An isoleucine at the very end of the chain is the most distinctive residue of this site, a hydrophobic tip on a tail rich in glutamate and proline. The target is a ubiquitin-like domain-containing protein from Halobacteria, possibly just one domain of it, and the binder is an antibody Fv.

Target sequence: MSADDNRITLTIVSSSGDLEDEFPVKQKIQALKTSVMGRLNIDPDESEEYQLVYDGDPLASGKTLEELDIPDGAELVLEPEPEVI

Starting design: VH: QVQLVQSGGEVKKPGASVKVSCKASGYSFTSSVFSWVRQAPGQGLEWMGWIKTWDDETKYAQKVQGRVSMTIDTHTSTANMELRSLRSDDTAVYYCAKQDVGSLYPYYRPGELVWGQGTTVTVSS VL: DVVMTQSPLSLPVTLGQPASISCRSSQSVLNSFGNNKLSWFQQRPGQSPRRLIYKASNRVSGVPDRFSGSGSGTDFTLKISRVEAEDVGVYYCMQILKHPFTFGGGTKVEIK

Computed backbone of the complex, before any changes:
């Protein structure tokens, strides 16, 4: 296993339920979002309708968990984006 | 109270470019979406696109794809829209609108938009 | 593109009387969670647009309760229960489900 296989534990909280699992630190936020949406039975094609939030801030879709310094054990919130036009 | 102040009106010749600025007063800029909407004289509203302040992700209407660039300058709290290769049918009032997208109470206000005053761009020979 | 069709195009209304504006979309604007991604905007003469309604029926904070939205899927209605002088302007529906986001053609409300 290379250093790219380093993983952290995250709790994803949503109105549809919570999940806890390990995720690669090199995973981009967009990929994380679509993966957890699928596991929560939310259509991944609606990904622009949802955001992942850490400590009150929406996470940048093109960044990785590692680039954003997301700590092991972090709680992320999956929630609808505000009514963006 | 947040306000958006847009740059002044412009007159351009076909083939030129225009850059419309949209400056937000002094609040957090990093958790917003800026949207651009235009309105040709006597016509309805037309969506042009949006940009996210935290990752610079953009989405553009296909009609302007390839001619438009939307950018964010966080140092000056300014959103910019540049439209290139101007044509006479680009004559319009250009509006910016800001939506805060943070989830933290009490700053979350579903559906609320703050609008700029509009910038008239006239393209004529 | 999702085409949004409003009717009527012009709506003269007696002050204090109700007004009703229709909006129809060429495709459903209902998302997988049961939310209609349909907004209503007001543009008073000479002013920037203002969102009145989001998700088909929710009033934006500060919008008077004489404005109400209803409908689902492809057919939507904005109602003004008692038209006031300040309600003069053009009203637009807008879908925000599918890119490019699209507005209806507008309905001009006037006092007759």
């Amino acid at each position: 296993m290379s250093a790219d296989d380093n993983r952290i534990t995250l709790t994803i909280v949503s109105s549809s339920g919570d999940l806890e699992d390990e995720f690669p630190v090199k995973q981009k936020i967009q990929a994380l979002k679509t993966s957890v949406m699928g596991r929560l039975n939310i259509d991944p094609d609606e990904s622009e309708e949802y955001q992942l939030v850490y400590d009150g801030d929406p996470l940048a879709s093109g960044k990785t968990l590692e680039e954003l310094d997301i700590p092991d054990g972090a709680e992320l919130v999956l929630e609808p984006e505000p009514e963006v036009i | 109270q947040v306000q958006l102040v847009q740059s002044g009106g412009e007159v351009k010749k076909p083939g030129a470019s225009v850059k419309v600025s949209c400056k937000a007063s002094g609040y957090s800029f990093t958790s917003s979406v800026f949207s651009w909407v235009r309105q040709a004289p006597g016509q309805g509203l037309e969506w042009m696109g949006w940009i996210k302040t935290w990752d610079d992700e953009t989405k553009y209407a296909q009609k302007v794809q390839g001619r438009v660039s939307m950018t964010i300058d966080t140092h000056t709290s300014t959103a910019n829209m540049e439209l290139r290769s101007l044509r006479s049918d680009d004559t319009a009032v250009y509006y910016c609108a800001k939506q805060d997208v943070g989830s933290l109470y009490p700053y979350y206000r579903p559906g609320e938009l703050v609008w700029g005053q509009g910038t008239t761009v006239t393209v004529s020979s | 593109d999702v085409v949004m069709t409003q009717s009527p195009l012009s709506l003269p209304v007696t002050l204090g009387q109700p007004a009703s504006i229709s909006c129809r979309s060429s495709q459903s604007v209902l998302n997988s969670f049961g939310n209609n991604k349909l907004s209503w905007f007001q543009q008073r003469p000479g002013q920037s647009p203002r969102r009145l309604i989001y998700k088909a029926s929710n009033r934006v904070s500060g919008v008077p309760d004489r404005f109400s939205g209803s409908g689902s899927g492809t057919d939507f209605t904005l109602k003004i229960s008692r038209v006031e002088a300040e309600d003069v302007g053009v009203y637009y529906c807008m879908q925000i489900l599918k890119h490019p986001f699209t507005f209806g053609g507008g309905t001009k409300v006037e006092i007759k």

All structures and binding effects here are computed, and would still need checking by experiment. Binder residues are marked VH or VL, and the rest belong to the target. Numbering runs sequentially along each chain. Each variant is built on and compared with the working design, the best one so far. Initially that is the starting design, which has no reliably predicted binding mode.

With VL Ile96Thr and VL Leu97Asn, the Fv is expected to bind about as well as before. Both edits make CDR-L3 more polar, but its placement on the target stays uncertain, so there are no contacts to compare. Neither edit is kept.

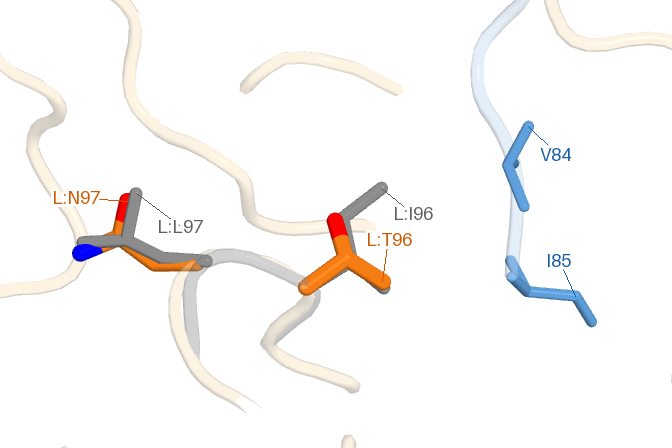
VL Ile96Thr and VL Leu97Asn near target Val84 and Ile85, with the old binder laid onto the new pose, old side chains gray, new ones orange and target residues blue. Each close-up shows one of several predicted models, with close polar atoms joined by dashes; the text counts only contacts that most of the models share.

VH Trp54Tyr, VH Pro106Arg and VL Ile96Thr give what is expected to be a stronger binder, and this becomes the working design. A well-defined complex now appears. VH Tyr54 in CDR-H2 rests against target Pro58, VH Arg106 in CDR-H3 forms a salt bridge with Glu79, and VL Thr96 touches Ile85. Aromatic rings pair well with proline and arginine suits an acidic surface, but the three contributions cannot be separated.

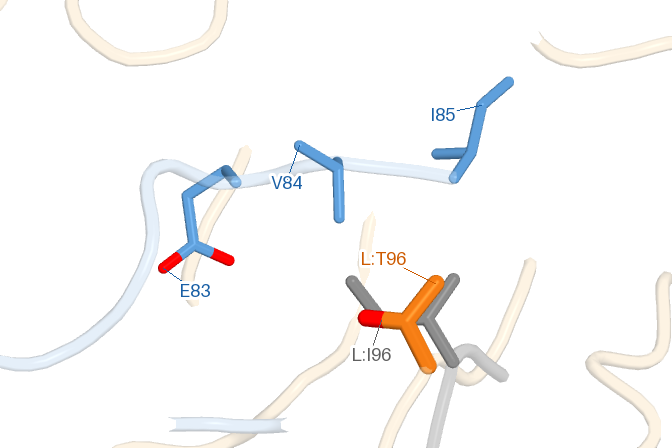
VL Ile96Thr beside target Glu83, Val84 and Ile85.

A variant with VH Tyr105Val, VH Arg106Pro and VL Phe101Val is expected to be a weaker binder. Its position on the target is no longer clear. VH Tyr105 has no steady contact to lose, but proline cannot replace the arginine's salt bridge to Glu79, and valine offers Ile85 less surface than the CDR-L3 phenylalanine does. Either could contribute.

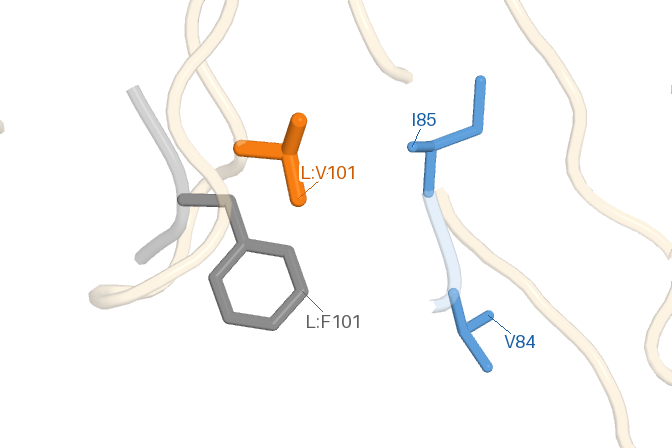
VL Phe101Val near target Val84 and Ile85.

VL Phe33Trp with VL Lys37Arg, both in CDR-L1, leaves expected binding about the same. The tryptophan keeps the contacts with target Tyr50 and Pro80 and also reaches Glu79. The arginine trades the lysine's salt bridges to Glu49 and Glu83 for a hydrogen bond to the Glu81 backbone and contact with Glu83. Other contacts along the tail reshuffle, and gains seem to offset losses. The working design stands.

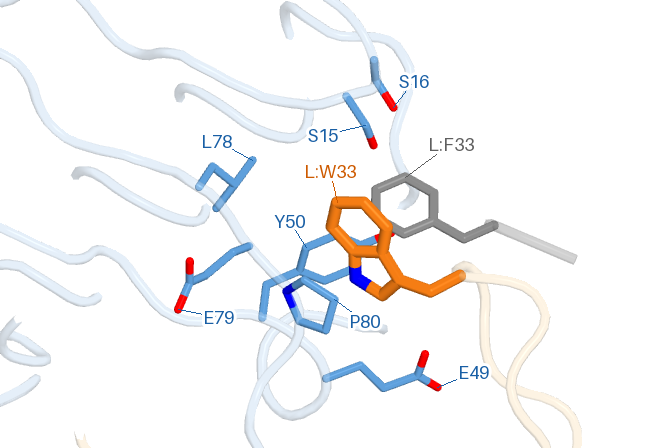
VL Phe33Trp among target Glu49, Tyr50, Glu79 and Pro80.

Combining VH Tyr54Ile, VH Tyr105Pro and VL Ser32Thr is expected to make a weaker binder. The edits remove the ring lying on Pro58, constrain the CDR-H3 backbone, and add a methyl group to a CDR-L1 serine that hydrogen bonds to target Glu46. No dependable structure emerges to show which matters.

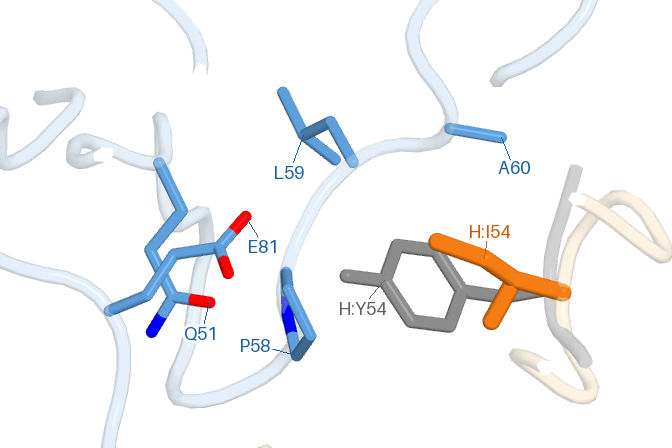
VH Tyr54Ile near target Pro58, Leu59 and Ala60.

The variant carrying VH Ser28Gly and VH Ser103Gly is expected to be a stronger binder, and both edits are carried forward. VH position 28, in CDR-H1, has no steady target contact either way. In CDR-H3, VH Gly103 gives up the serine's packing against target Gly56 but keeps their backbone hydrogen bond, while VH Tyr107 now touches and hydrogen bonds to Glu79. Glycine may let the loop settle more comfortably, though neither edit is tested alone.

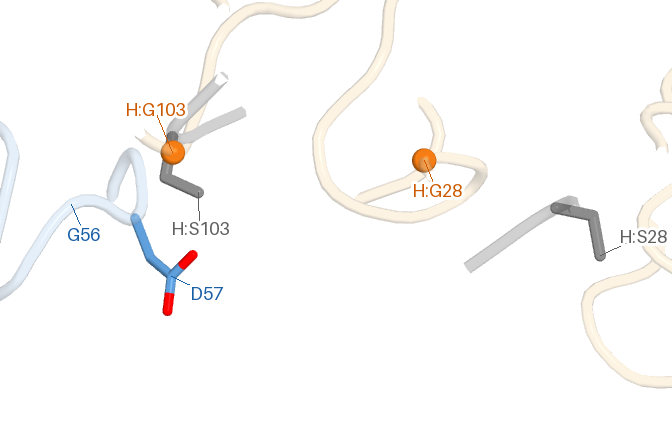
VH Ser103Gly and VH Ser28Gly, shown with target Gly56 and Asp57.

VH Tyr105Arg plus VL Lys37Arg is expected to be a much weaker binder. VH Arg105 finds no steady partner, and VL Arg37 touches Glu83 without the lysine's salt bridges. CDR-H3 also loses the bonds from VH Arg106 and VH Tyr107 to Glu79, and from the VH Val101 backbone to Gln51. Since VL Lys37Arg is tolerated in the earlier pairing, a disturbed CDR-H3 is a plausible cause. Extra positive charge does not automatically help against an acidic target.

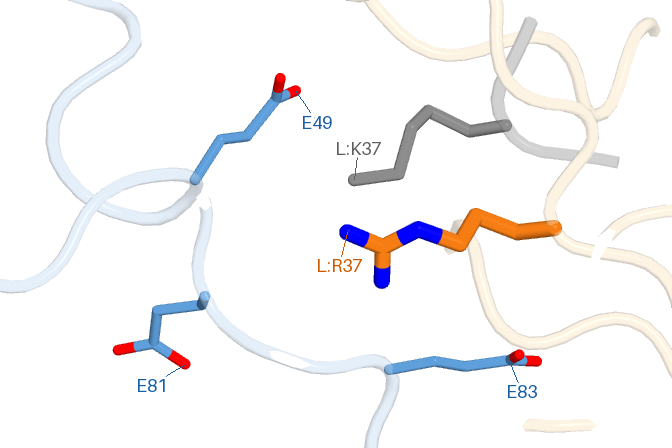
VL Lys37Arg with target Glu49, Glu81 and Glu83.

For VH Glu112Lys with VL Phe101His, no real change in binding is expected, and the pair is not adopted. The CDR-H3 charge reversal has no steady target contact. The histidine stays against Ile85 and adds a hydrogen bond to its backbone, but VH Ser35 loses its own bond to that backbone, which may make it an even trade.

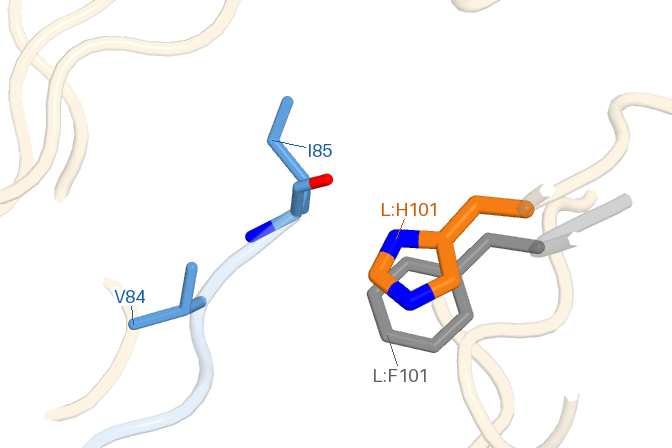
VL Phe101His beside target Val84 and Ile85.

VH Trp54 returns through VH Tyr54Trp, alongside VL Leu97Tyr, and the result is expected to be a much weaker binder. Both side chains grow, one on Pro58 and the other where leucine only grazes Glu49. Crowding is possible, but the modelled complex is too uncertain to confirm it.

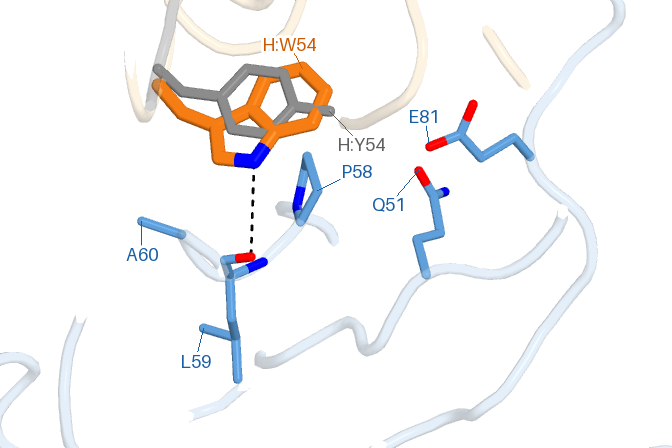
VH Tyr54Trp near target Gln51, Pro58 and Ala60.

With VH Asp100Tyr and VL Leu97Asn, the Fv is expected to be a far weaker binder. The edited residues hardly meet the target: VH position 100 shifts from brushing Pro82 to brushing Gly56, and VL position 97 stays at the edge of Glu49. However, VH Arg106 and VH Tyr107 lose their bonds to Glu79, while VL Thr96 gains a hydrogen bond to Glu83. The aspartate may help hold CDR-H3 in shape.

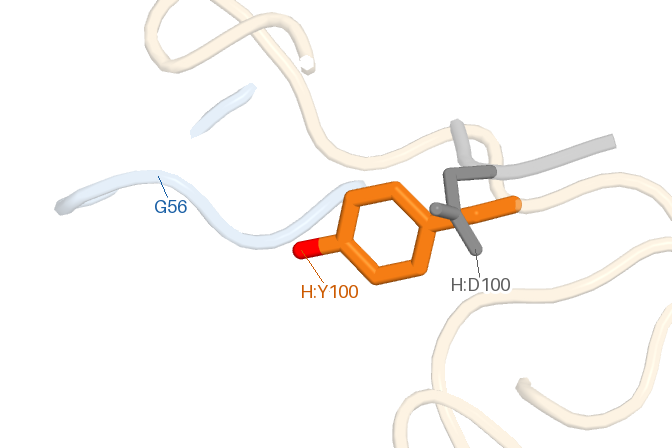
VH Asp100Tyr next to target Gly56.

Pairing VH Ser31Gly with VL Thr96Ala is expected to give a much weaker binder. The CDR-H1 serine lies against Pro58 and the threonine against Ile85, and trimming both leaves no clear binding mode. These small side chains may supply useful packing, though their effects cannot be told apart.

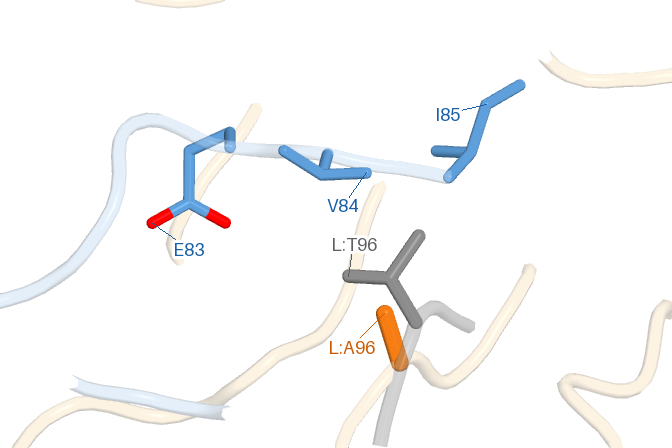
VL Thr96Ala near target Glu83, Val84 and Ile85.

VH Lys59Arg and VH Asp100Gly yield a variant expected to be a much weaker binder. It cannot be placed reliably on the target. The CDR-H2 lysine forms a salt bridge with Glu48, and arginine at least preserves the charge. The aspartate only brushes Pro82, so another setback on replacing it fits a role in loop shape, without proving one.

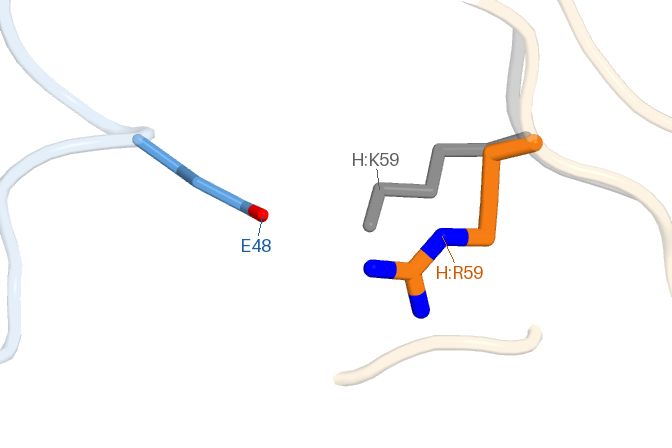
VH Lys59Arg near target Glu48, with the variant laid onto the earlier design's pose.

With VH Pro110Thr and VL Lys98His, the variant is expected to be a stronger binder and becomes the working design. The CDR-H3 threonine makes a faint new contact with Glu83, while VL position 98 has no steady contact before or after. More happens around target Glu48, which now meets VH Trp50 and VL His99 and no longer sits close to the like-charged VH Glu57. That may outweigh losing its salt bridge to VH Lys59 and the contact of VL Phe33 with Ile42. The benefit looks indirect.

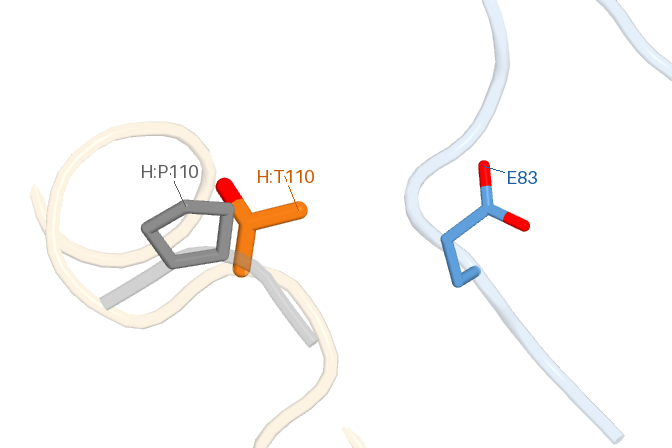
VH Pro110Thr near target Glu83.

VH Ser35Ile together with VH Arg106Leu is expected to be a much weaker binder. The CDR-H1 serine touches Ile85 and hydrogen bonds to its backbone, while the arginine lies against Val53 and pairs with Glu79. Hydrophobic side chains can supply neither polar interaction, which may be why the predicted complex loses definition.

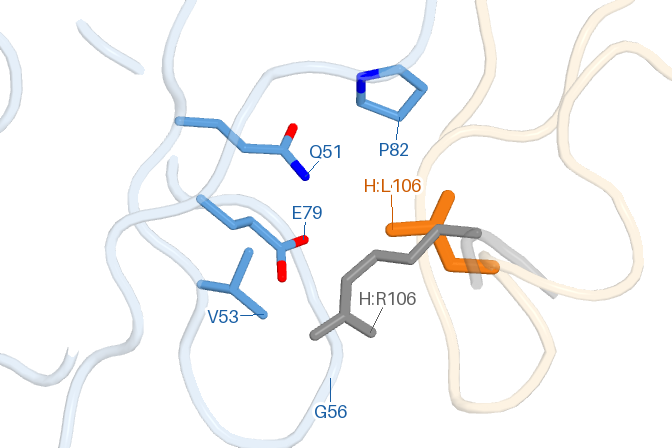
VH Arg106Leu among target Gln51, Val53 and Glu79.

Restoring two starting residues with VH Tyr54Trp and VL Thr96Ile is expected to produce a much weaker binder. Both actually touch more of the target: tryptophan adds Ala60 to Pro58, and isoleucine adds Glu83 to Ile85. VL Phe33 also regains Ile42, but VH Arg106 loses its packing against Val53 and Glu79. The added bulk may shift the Fv into a poorer fit, and at least one of the smaller residues appears to matter.

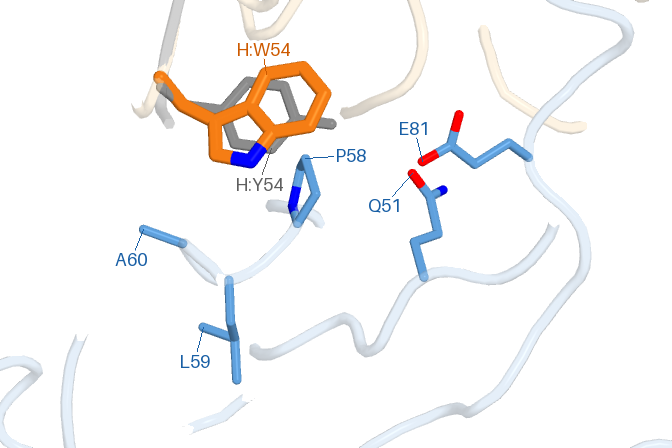
VH Tyr54Trp with target Pro58, Leu59 and Ala60.

VL Lys37Asn with VL Phe101His is expected to be a stronger binder, and both edits join the working design. The asparagine touches Glu83 in place of the lysine's salt bridge, and the histidine again adds a hydrogen bond to the Ile85 backbone. Further hydrogen bonds link VH Gln99 to the Glu83 backbone, the VH Gly103 backbone to Asp57, and VL Ser32 to Glu49. Lost are the VH Ser35 bond to Ile85 and the packing of VH Trp47 on Ile85 and VH Trp50 on Glu48. The histidine's earlier pairing is neutral, so the gain may depend on the asparagine or the changed background.

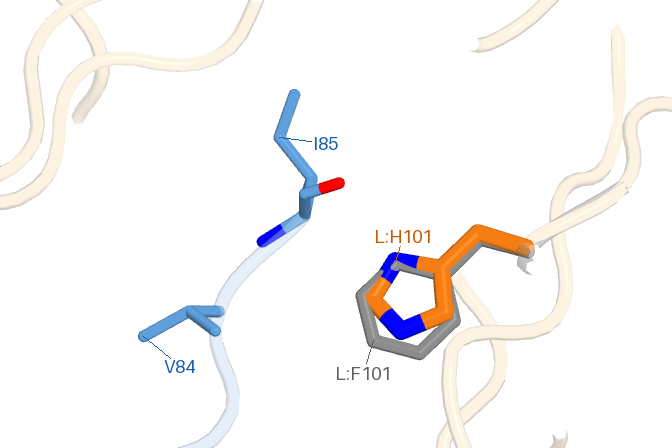
VL Phe101His at target Val84 and Ile85, with the old binder laid onto the new pose.

A variant with VH Val33Ala and VL Asn37Arg is expected to be a much weaker binder. The CDR-H1 alanine still touches Val84 and the arginine still touches Glu83, and Ile85 even gains contacts. However, the VH Gly103 bond to Asp57 disappears and VH Glu57 comes close to target Glu81. That repulsion, and a smaller side chain against Val84, could explain some of the drop.

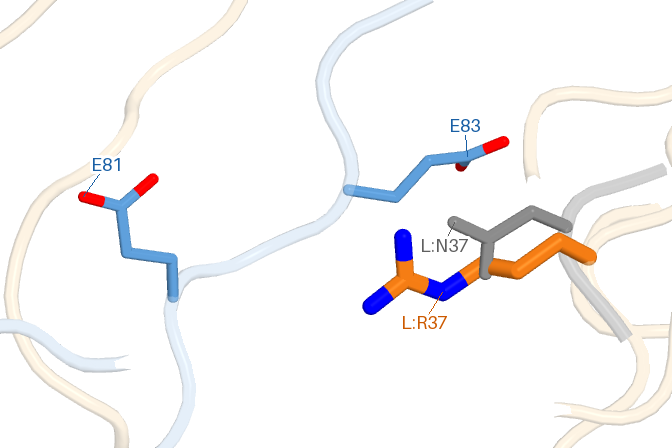
VL Asn37Arg near target Glu81 and Glu83.

VH Arg109Asn and VL Leu97Asn are expected to leave binding essentially unchanged. Neither position, in CDR-H3 and CDR-L3 respectively, holds a steady target contact before or after, which probably explains the tolerance. The working design stays as it is.

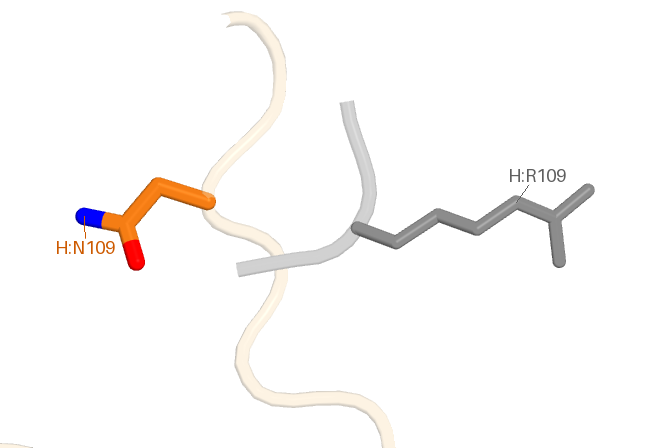
VH Arg109Asn, with the old binder laid onto the new pose and no target residue close enough to draw.

The best design overall carries VH Ser28Gly, Trp54Tyr, Ser103Gly, Pro106Arg and Pro110Thr, plus VL Lys37Asn, Ile96Thr, Lys98His and Phe101His. It is expected to be a much stronger binder than the start, and its interface is predicted with confidence.

Final design: VH: QVQLVQSGGEVKKPGASVKVSCKASGYGFTSSVFSWVRQAPGQGLEWMGWIKTYDDETKYAQKVQGRVSMTIDTHTSTANMELRSLRSDDTAVYYCAKQDVGGLYRYYRTGELVWGQGTTVTVSS VL: DVVMTQSPLSLPVTLGQPASISCRSSQSVLNSFGNNNLSWFQQRPGQSPRRLIYKASNRVSGVPDRFSGSGSGTDFTLKISRVEAEDVGVYYCMQTLHHPHTFGGGTKVEIK

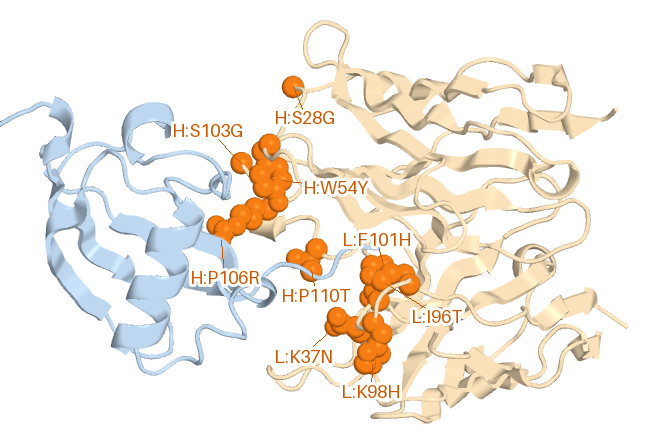
The whole final complex, with the target pale blue, the binder pale orange and the side chains that differ from the start as orange spheres.

The predictions favor a binder that holds the target's tail between VH and VL. Ile85 sits among hydrophobic VH Leu113, VH Trp115, VL Phe41 and VL Met94, with small polar VH Ser35 and VL Thr96 alongside, and VH Trp47 and VL His101 hydrogen bonding to its backbone. VH Val33 and VH Trp50 cover Val84. Positive charges belong where they have an acidic partner: VH Arg106 with Glu79, VH Lys52 with Glu81, and VL Arg51 with Glu83. Beyond the tail, the models favor VH Tyr54 and VH Ser31 on Pro58, an aromatic ring at VL position 33 against Tyr50 and Pro80, and VH Gly103 bonding through its backbone to Gly56 and Asp57.

Because every variant combines edits, the cautions are inferences. The predictions argue against tryptophan at VH position 54, replacing VH Arg106 or VH Asp100, and enlarging or trimming VL Thr96, and arginine at VL position 37 never accompanies a gain. Above all, they disfavor adding bulk or charge at the expense of CDR-H3's hold on Glu79.